Designing a nanobody against an actinomycete cytidine deaminase

A valine stood out from a helix near the start of the target, a cytidine deaminase from Actinomycetota, offering a small nonpolar surface beside a charged arginine and glutamate. This helix, a nearby strand and part of a second helix made up the site for a nanobody. All structures and binding outcomes described here were computed, and none was measured in an assay.

Target sequence: MSIDWEALRVAAREAMTHAYAPYSKFPVGAAALVDDGRIVTGCNVENASYGLGLCAECGLVSALHASGGGRLVAFTCVDGHGELLMPCGRCRQLLFEHGGRDLLVETPDGPMRMDGFLPFAFGPDDLSR

Starting nanobody sequence: EVQLVESGGGLVQPGGSLRLSCAASGFTLSENKFAWFRQAPGKEREFVAESPRGRPAKYGASVVGRFTMSRDDSKNTVYLQMNSLRAEDTAVYYCAALEEVFPGSFRLYWGQGTLVTVSS

Here is the predicted structure of the unmutated complex.
């Protein structure tokens, strides 16, 4: 099945309109395709204590499990101007947990596998030894 | 069951206008996000317009200033008004909807498409 990246970006922009970003003024929306056809989304939620901020990916993985679980197969993330954003390091690990090496992340140069963003990632298999 | 049915396509001369409709059933229009896409023969699907909840409509660069998206909640229908049409606007036009099935979780629905041909 081909990935409908434009439709994922539409969902990401919708999520972004709900962002709480009063400190940075930098709203972010994210969307991902689940292996059962759902699209899950999230937006960033800032905090005056900056270490407590939630990235869009946090809400996205929460929505994944709150709506029944599953595996992420494709991911995109946009800013307030509609430009693609790459996940930060923490969020790369978060996405890796729920999508694995094969998760496709949209980049300006086309889709890229998650293992290109987070080589040698720590994952569930490291805990089972 | 959610269904989206596009209508209003047809043959039109360059510089002309058409209004496309997308009638929705199986969910309420007012709380859901809609978008228009198009696909020309041999090309990938292209974004045309979207109506974010609570925000002005957003348009693709190739159509901004010429196309206007609107909605009529009483008829459960979204519209795409296409003005100043050009040959490159020839495509099958699709309506898409995101149904929120749980907070932050959506199902994507597509209509069957309506053909727009811009030719003299």
């Amino acid at each position: 099945m081909s990935i409908d990246w434009e439709a994922l970006r539409v969902a990401a922009r919708e999520a972004m309109t709900h962002a709480y970003a009063p400190y940075s003024k930098f709203p972010v929306g994210a969307a991902a395709l689940v292996d059962d056809g759902r699209i899950v989304t999230g937006c960033n939620v800032e905090n005056a204590s900056y270490g407590l901020g939630l990235c869009a990916e946090c809400g996205l993985v929460s929505a994944l499990h709150a709506s029944g679980g599953g595996r992420l197969v494709a991911f995109t993330c946009v800013d307030g101007h509609g430009e693609l954003l790459m996940p930060c390091g923490r969020c790369r690990q978060l996405l890796f947990e729920h999508g694995g090496r094969d998760l496709l992340v949209e980049t300006p140069d086309g889709p890229m596998r998650m293992d290109g963003f987070l080589p040698f990632a720590f994952g569930p298999d490291d805990l089972s030894r | 069951e959610v269904q989206l049915v596009e209508s209003g396509g047809g043959l039109v001369q360059p510089g002309g206008s058409l209004r496309l409709s997308c009638a929705a059933s199986g969910f309420t229009l007012s709380e859901n996000k809609f978008a228009w896409f198009r696909q020309a023969p041999g090309k990938e699907r292209e974004f045309v317009a979207e109506s974010p909840r609570g925000r002005p409509a957003k348009y693709g660069a190739s159509v901004v200033g010429r196309f206007t998206m609107s909605r009529d909640d009483s008829k459960n229908t979204v519209y795409l008004q296409m003005n100043s049409l050009r040959a490159e606007d020839t495509a099958v036009y699709y309506c898409a909807a995101l149904e929120e099935v749980f907070p932050g979780s959506f199902r994507l629905y597509w209509g069957q498409g309506t053909l727009v041909t811009v030719s003299s």

Residues are numbered sequentially along each chain, without an antibody numbering scheme. In the starting model, the nanobody's framework, CDR1 and CDR2 met the target's first helix around V10, R13 and E14. CDR3 ran along the target strand from R38 to T41 and reached A66 and S67 on the second helix. Every change was made in the nanobody, and each mutant was compared with the parent sequence, the best design up to that point.

G104D, in CDR3, gave a much poorer predicted binder. The glycine had hydrogen bonded through its backbone to target T41, whereas the mutant could not be placed on the target with confidence. A backbone held so close to a strand probably left little room for a charged side chain. The glycine stayed.

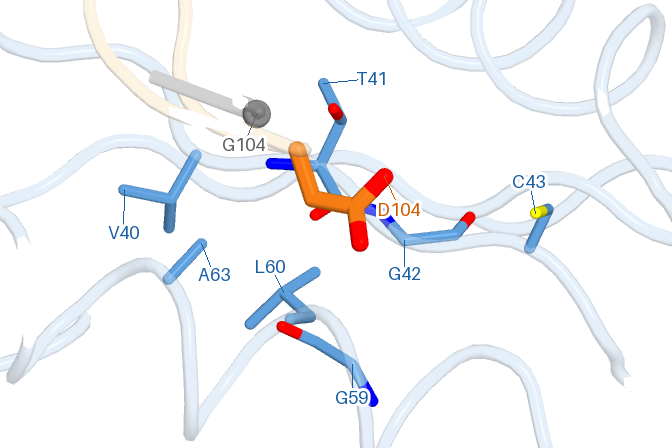
G104D laid onto the parent's pose near target T41 and A63, with the old side chain in gray, the new one in orange and target residues in blue. Only one of the repeated predictions is pictured each time, with dashes for its possible hydrogen bonds; a bond that most other predictions lack is treated as absent in the text.

With E50V+L108F, predicted binding was far weaker. E50 in CDR2 had formed a salt bridge with target R13 and rested against V10, while L108 in CDR3 had touched target A7 and I39. No reliable pose emerged. Either the missing charge or the bulkier ring could have been responsible, and neither change was kept.

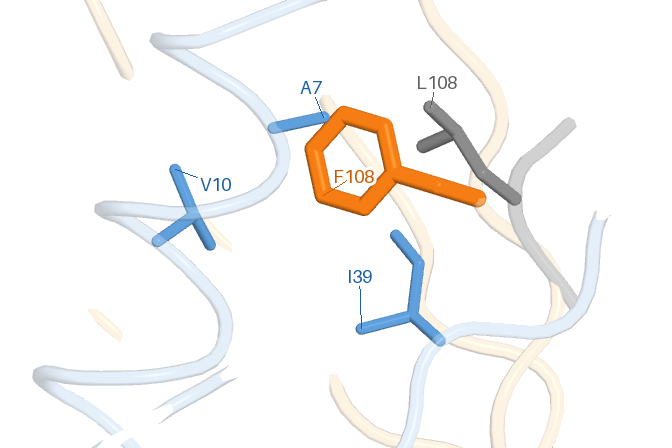
L108F with target A7, V10 and I39.

L108E alone was also predicted to bind much more weakly, and its position on the target was uncertain. The leucine's partners, target A7 and I39, were both nonpolar. A carboxylate between them would presumably lose contact with water and find no charge to compensate. The parent sequence was retained.

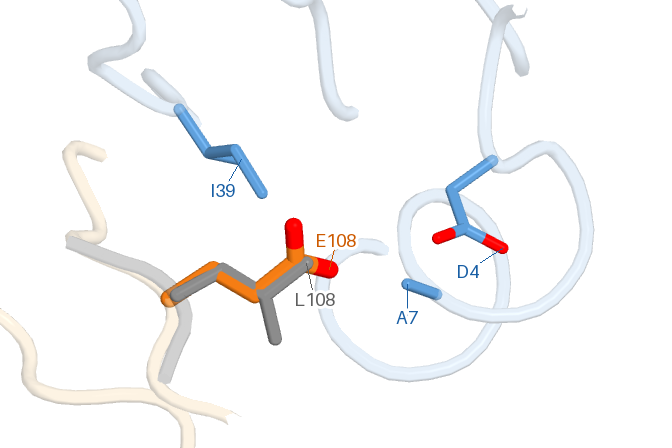
L108E laid onto the parent's pose, beside target D4, A7 and I39.

E50L+S105Q made a far poorer predicted binder and was discarded. It removed the glutamate that paired with target R13 and the CDR3 serine that hydrogen bonded to target S67, and it yielded no dependable model. Both nonpolar replacements of E50 had now fared badly, which suggested a role for the salt bridge, although each had come with a second change.

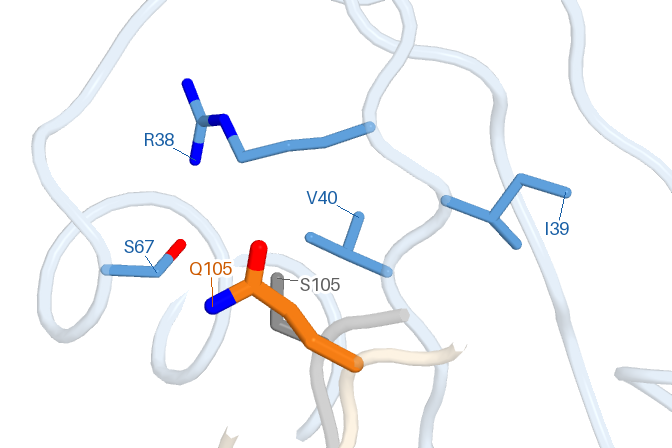
S105Q with target R38, I39, V40 and S67.

Predicted binding was weaker for R53K+K58R, a pair of changes in CDR2. R53 had made a salt bridge with target E14 and hydrogen bonds to E14 and H18, while K58 sat near the like charge of target R13. Both changes preserved charge, yet the pose became uncertain. Side-chain shape may have mattered, but the two effects could not be separated, and both were dropped.

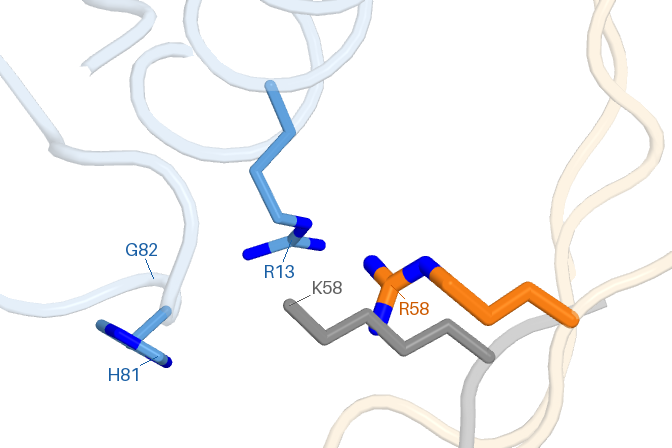
K58R with target R13, H81 and G82.

K33I, in CDR1, was predicted to bind far more tightly. The lysine had lain against target V10 and E14, hydrogen bonding to the backbone of the first and forming a salt bridge with the second. Isoleucine simply packed against E14. The shorter list of contacts did not explain the gain, but a lysine enclosed in an interface can cost more to strip of water than its salt bridge repays. This mutant became the parent sequence.

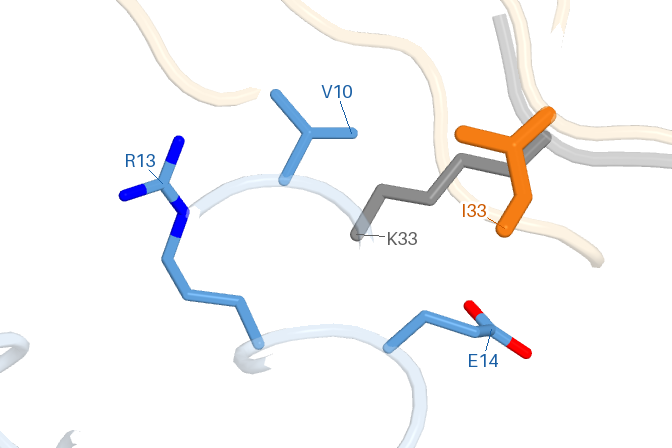
K33I with target V10, R13 and E14.

F106Y left predicted binding about the same. Like phenylalanine, the tyrosine in CDR3 made a backbone hydrogen bond with target I39 and lay against T41. Framework W110 gained a hydrogen bond to target D4, without evident benefit. The added hydroxyl seemed to be tolerated but unused, and F106 remained.

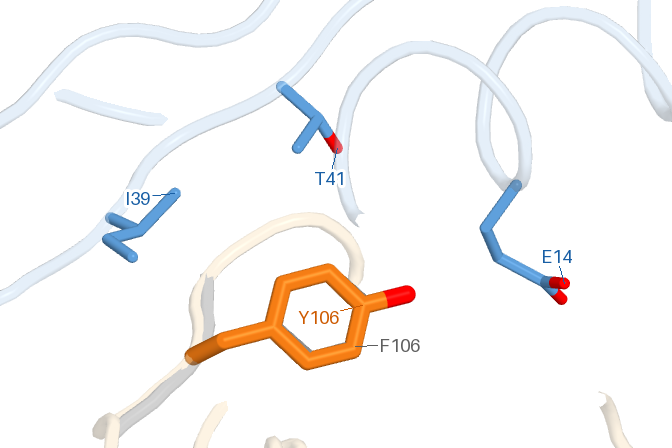
F106Y with target E14, I39 and T41.

S105G+F106L was a much poorer predicted binder. The serine's hydroxyl had bonded to target S67 and the phenylalanine's ring had covered T41, and without them no convincing pose was found. Glycine may have loosened the loop, or leucine may have covered the strand less well. Neither was carried forward.

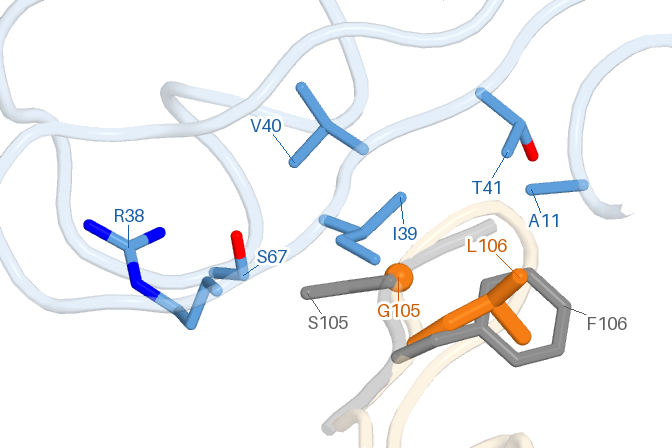
S105G+F106L with target A11, R38 to T41 and S67.

For F102Y+G104I, both in CDR3, predicted binding was far weaker. The tyrosine kept the phenylalanine's contacts with target A66 and S67 and added a hydrogen bond to the A66 backbone. The isoleucine held the backbone pairing with target T41 and touched A63, but lost the glycine's other hydrogen bond to T41. Nearby, nanobody S105 lost its bond to target S67, and R107 its packing against target R38. Crowding at position 104 would agree with the G104D result, though the tyrosine could have contributed. The pair was rejected.

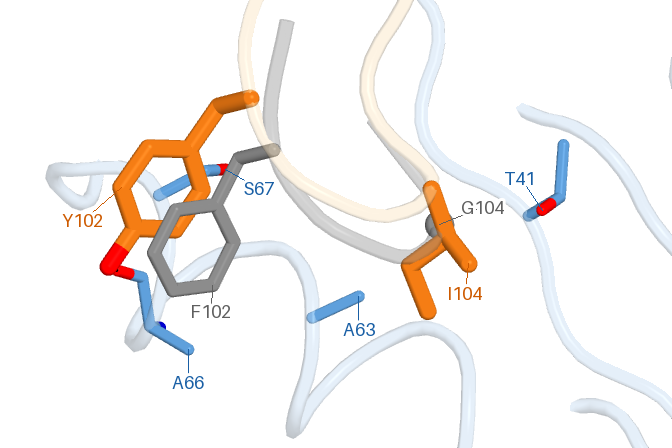
F102Y+G104I with target T41, A63, A66 and S67.

L98R was predicted to bind much more weakly and was set aside. This CDR3 leucine had packed against target V10 and A11, whereas arginine only grazed E14. Nanobody I33 lost its contact with target E14, and E50 lost both V10 and its salt bridge with R13. New contacts farther along CDR3, including a salt bridge from R107 to target D36, did not compensate. A charge over the nonpolar part of the helix had apparently unsettled its neighbors too.

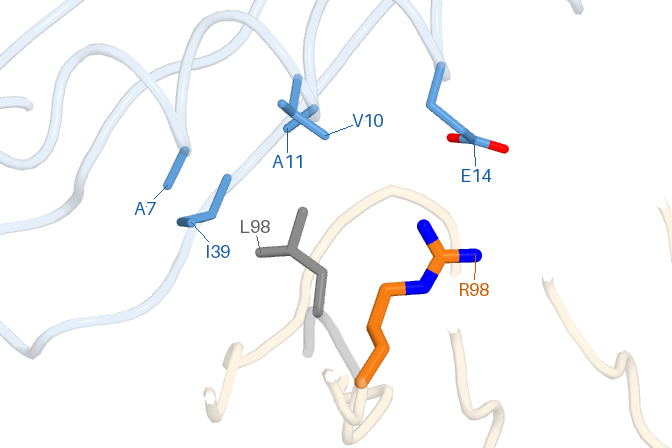
L98R with target A7, V10, A11, E14 and I39.

F102V produced a poorer predicted binder. Phenylalanine had spanned target A66 and S67, but valine touched only S67. The short side chain probably covered too little of the second helix, and the parent sequence stood.

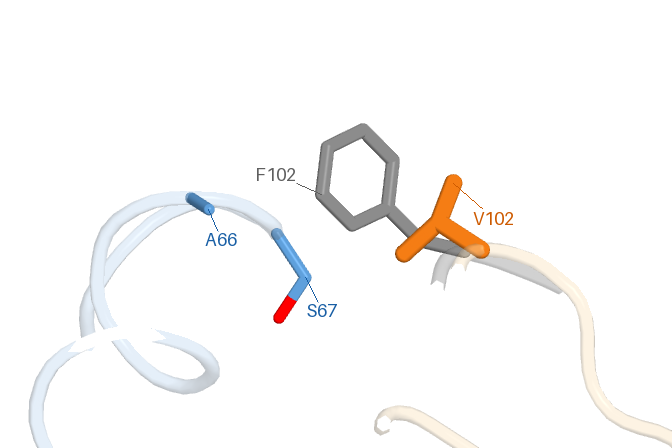
F102V with target A66 and S67.

With F102L, predicted binding was essentially unchanged, so the phenylalanine was kept. Leucine also touched only target S67, which meant that losing A66 could not by itself explain the valine result. The position seemed to need a nonpolar side chain of sufficient reach, with or without a ring.

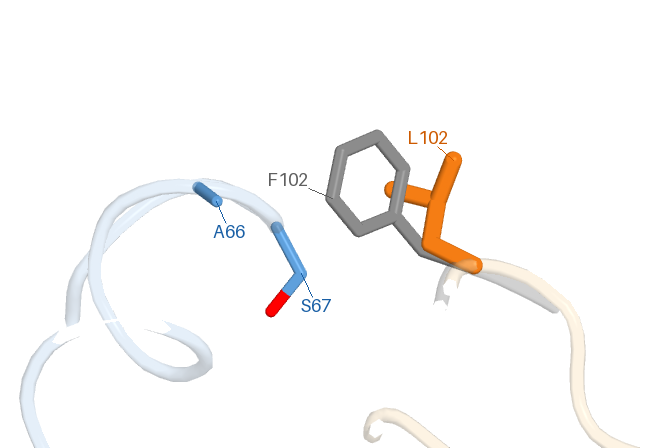
F102L with target A66 and S67.

I33K+R55I was predicted to bind far more weakly and was not adopted. I33 had packed against target E14, and R55 in CDR2 against target T17. The mutant had no trustworthy pose. Restoring the lysine undid a change already seen to help, but the starting design had docked with that lysine present, so losing the arginine probably did further harm.

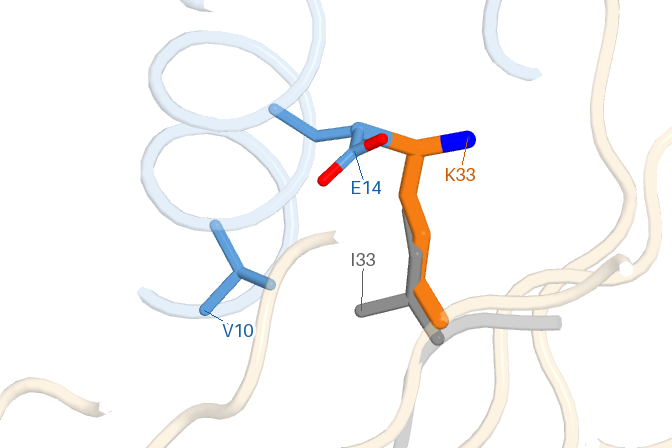
I33K with target V10 and E14.

P103L, in CDR3, gave much weaker predicted binding. Proline and leucine each barely brushed target A63, so the contacts offered no explanation. Proline restricts the backbone and may have held the loop in a shape that presented F102 and G104 to the target. It was retained.

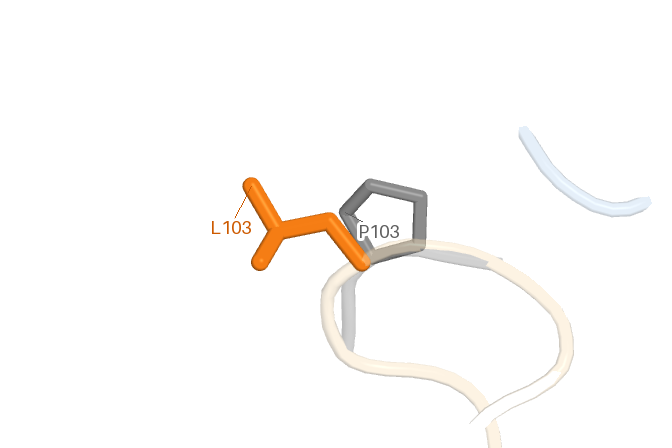
P103L, with no target residue close enough to be drawn.

S105V was a better predicted binder. The serine's hydrogen bond to target S67 gave way to packing against R38, V40 and S67. Nanobody R107 stopped packing against R38, and W110 gained a hydrogen bond to target D4. The branched, nonpolar valine appeared to fill the space between the strand and the second helix better than serine had. The mutant became the new parent sequence.

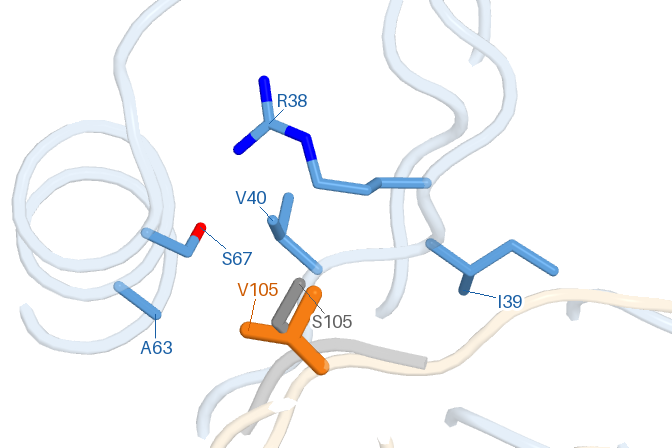
S105V with target R38, I39, V40, A63 and S67.

Predicted binding was stronger with P52K+L98F. In CDR2, proline had scarcely reached target E14, whereas lysine packed against it and formed a salt bridge, and nanobody R53 gave up its own bridge to that residue. At position 98, phenylalanine contacted target A7 and V10 in place of V10 and A11. W110 gained packing against target A7, while E50 lost contact with target V10 and L108 with target D4. Charge pairing and a larger nonpolar surface were both plausible benefits, but neither was isolated. Both changes entered the parent sequence.

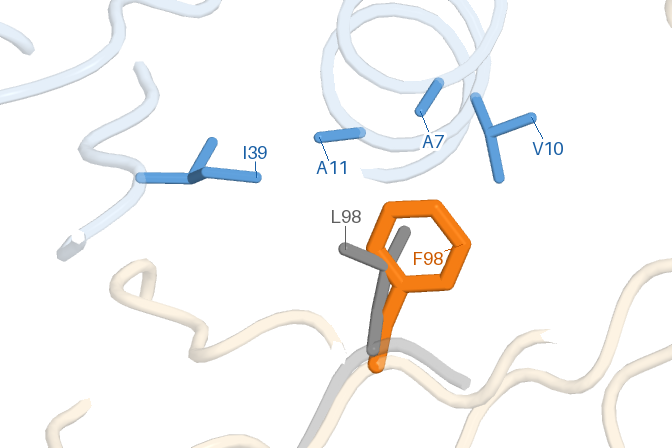
L98F with target A7, V10, A11 and I39.

V105A was predicted to bind much more weakly. Where valine had fitted against target R38, V40 and S67, alanine made only glancing contact with I39, V40 and S67. Nonpolar character alone was evidently insufficient, and the side chain probably had to fill the space. Valine stayed.

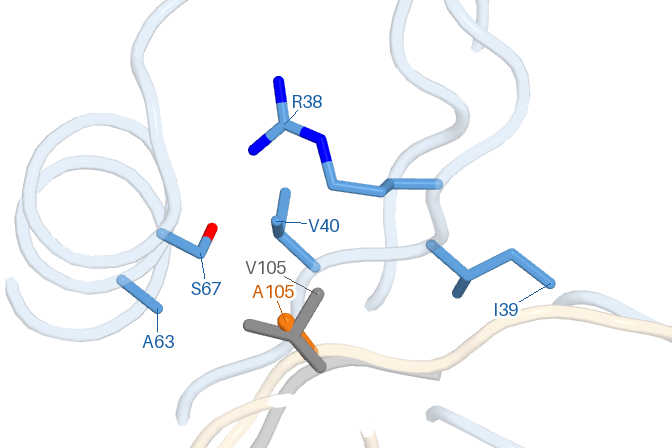
V105A with target R38, I39, V40, A63 and S67.

F106Y, made in the updated parent sequence, was neither a better nor a poorer predicted binder. The backbone bond to target I39 and the packing against T41 persisted, and nanobody E50 regained contact with target V10. The hydroxyl again appeared to add nothing, and the change was not kept.

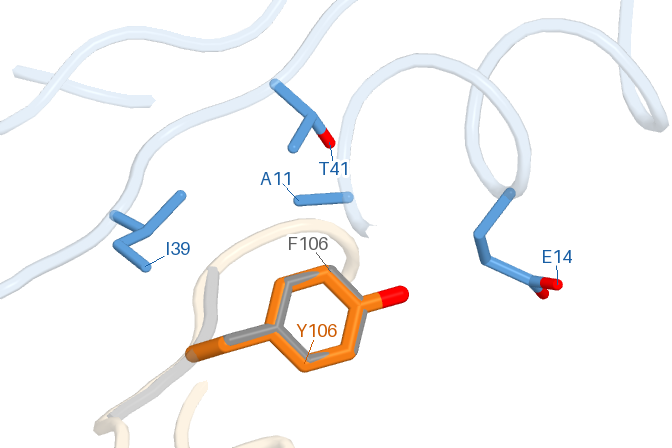
F106Y with target A11, E14, I39 and T41.

The best design overall carried K33I+P52K+L98F+S105V. It was predicted to bind far more tightly than the starting nanobody, and its interface was modelled with confidence.

Final nanobody sequence: EVQLVESGGGLVQPGGSLRLSCAASGFTLSENIFAWFRQAPGKEREFVAESKRGRPAKYGASVVGRFTMSRDDSKNTVYLQMNSLRAEDTAVYYCAAFEEVFPGVFRLYWGQGTLVTVSS

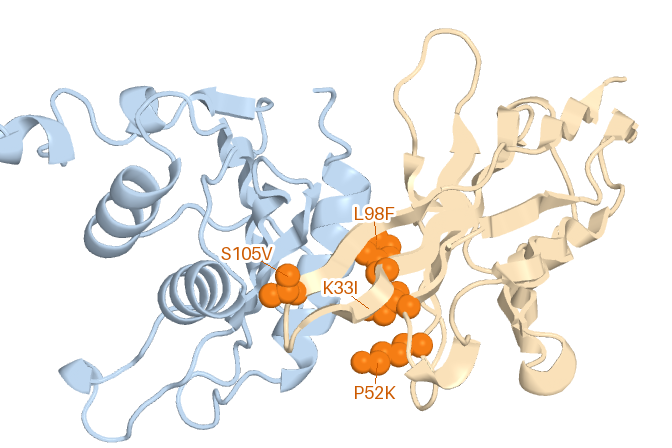
The final complex, with the target in pale blue, the nanobody in pale orange and the side chains that differ from the start as orange spheres.

On the target's first helix, the predictions favored nonpolar cover for A7, V10 and neighboring I39, supplied by nanobody F37, F47, F98, L108 and W110. Isoleucine was much preferred to lysine at position 33. Charged partners lay around this patch, with nanobody R45 paired to target D4, E50 to target R13, and K52 and R55 to target E14, although none of these bridges was tested alone against the parent sequence.

Along the target strand, the predictions favored CDR3 backbone pairing with I39 and T41, with glycine at 104, proline before it, and either phenylalanine or tyrosine at 106. Position 105 did best with a side chain of valine's size and character against target R38, V40 and S67, and position 102 with phenylalanine or leucine against the second helix. They disfavored charge at 98, 104 or 108, small side chains at 102 or 105, and replacement of P103. An extra hydrogen bond or salt bridge was not in itself a sign of stronger predicted binding.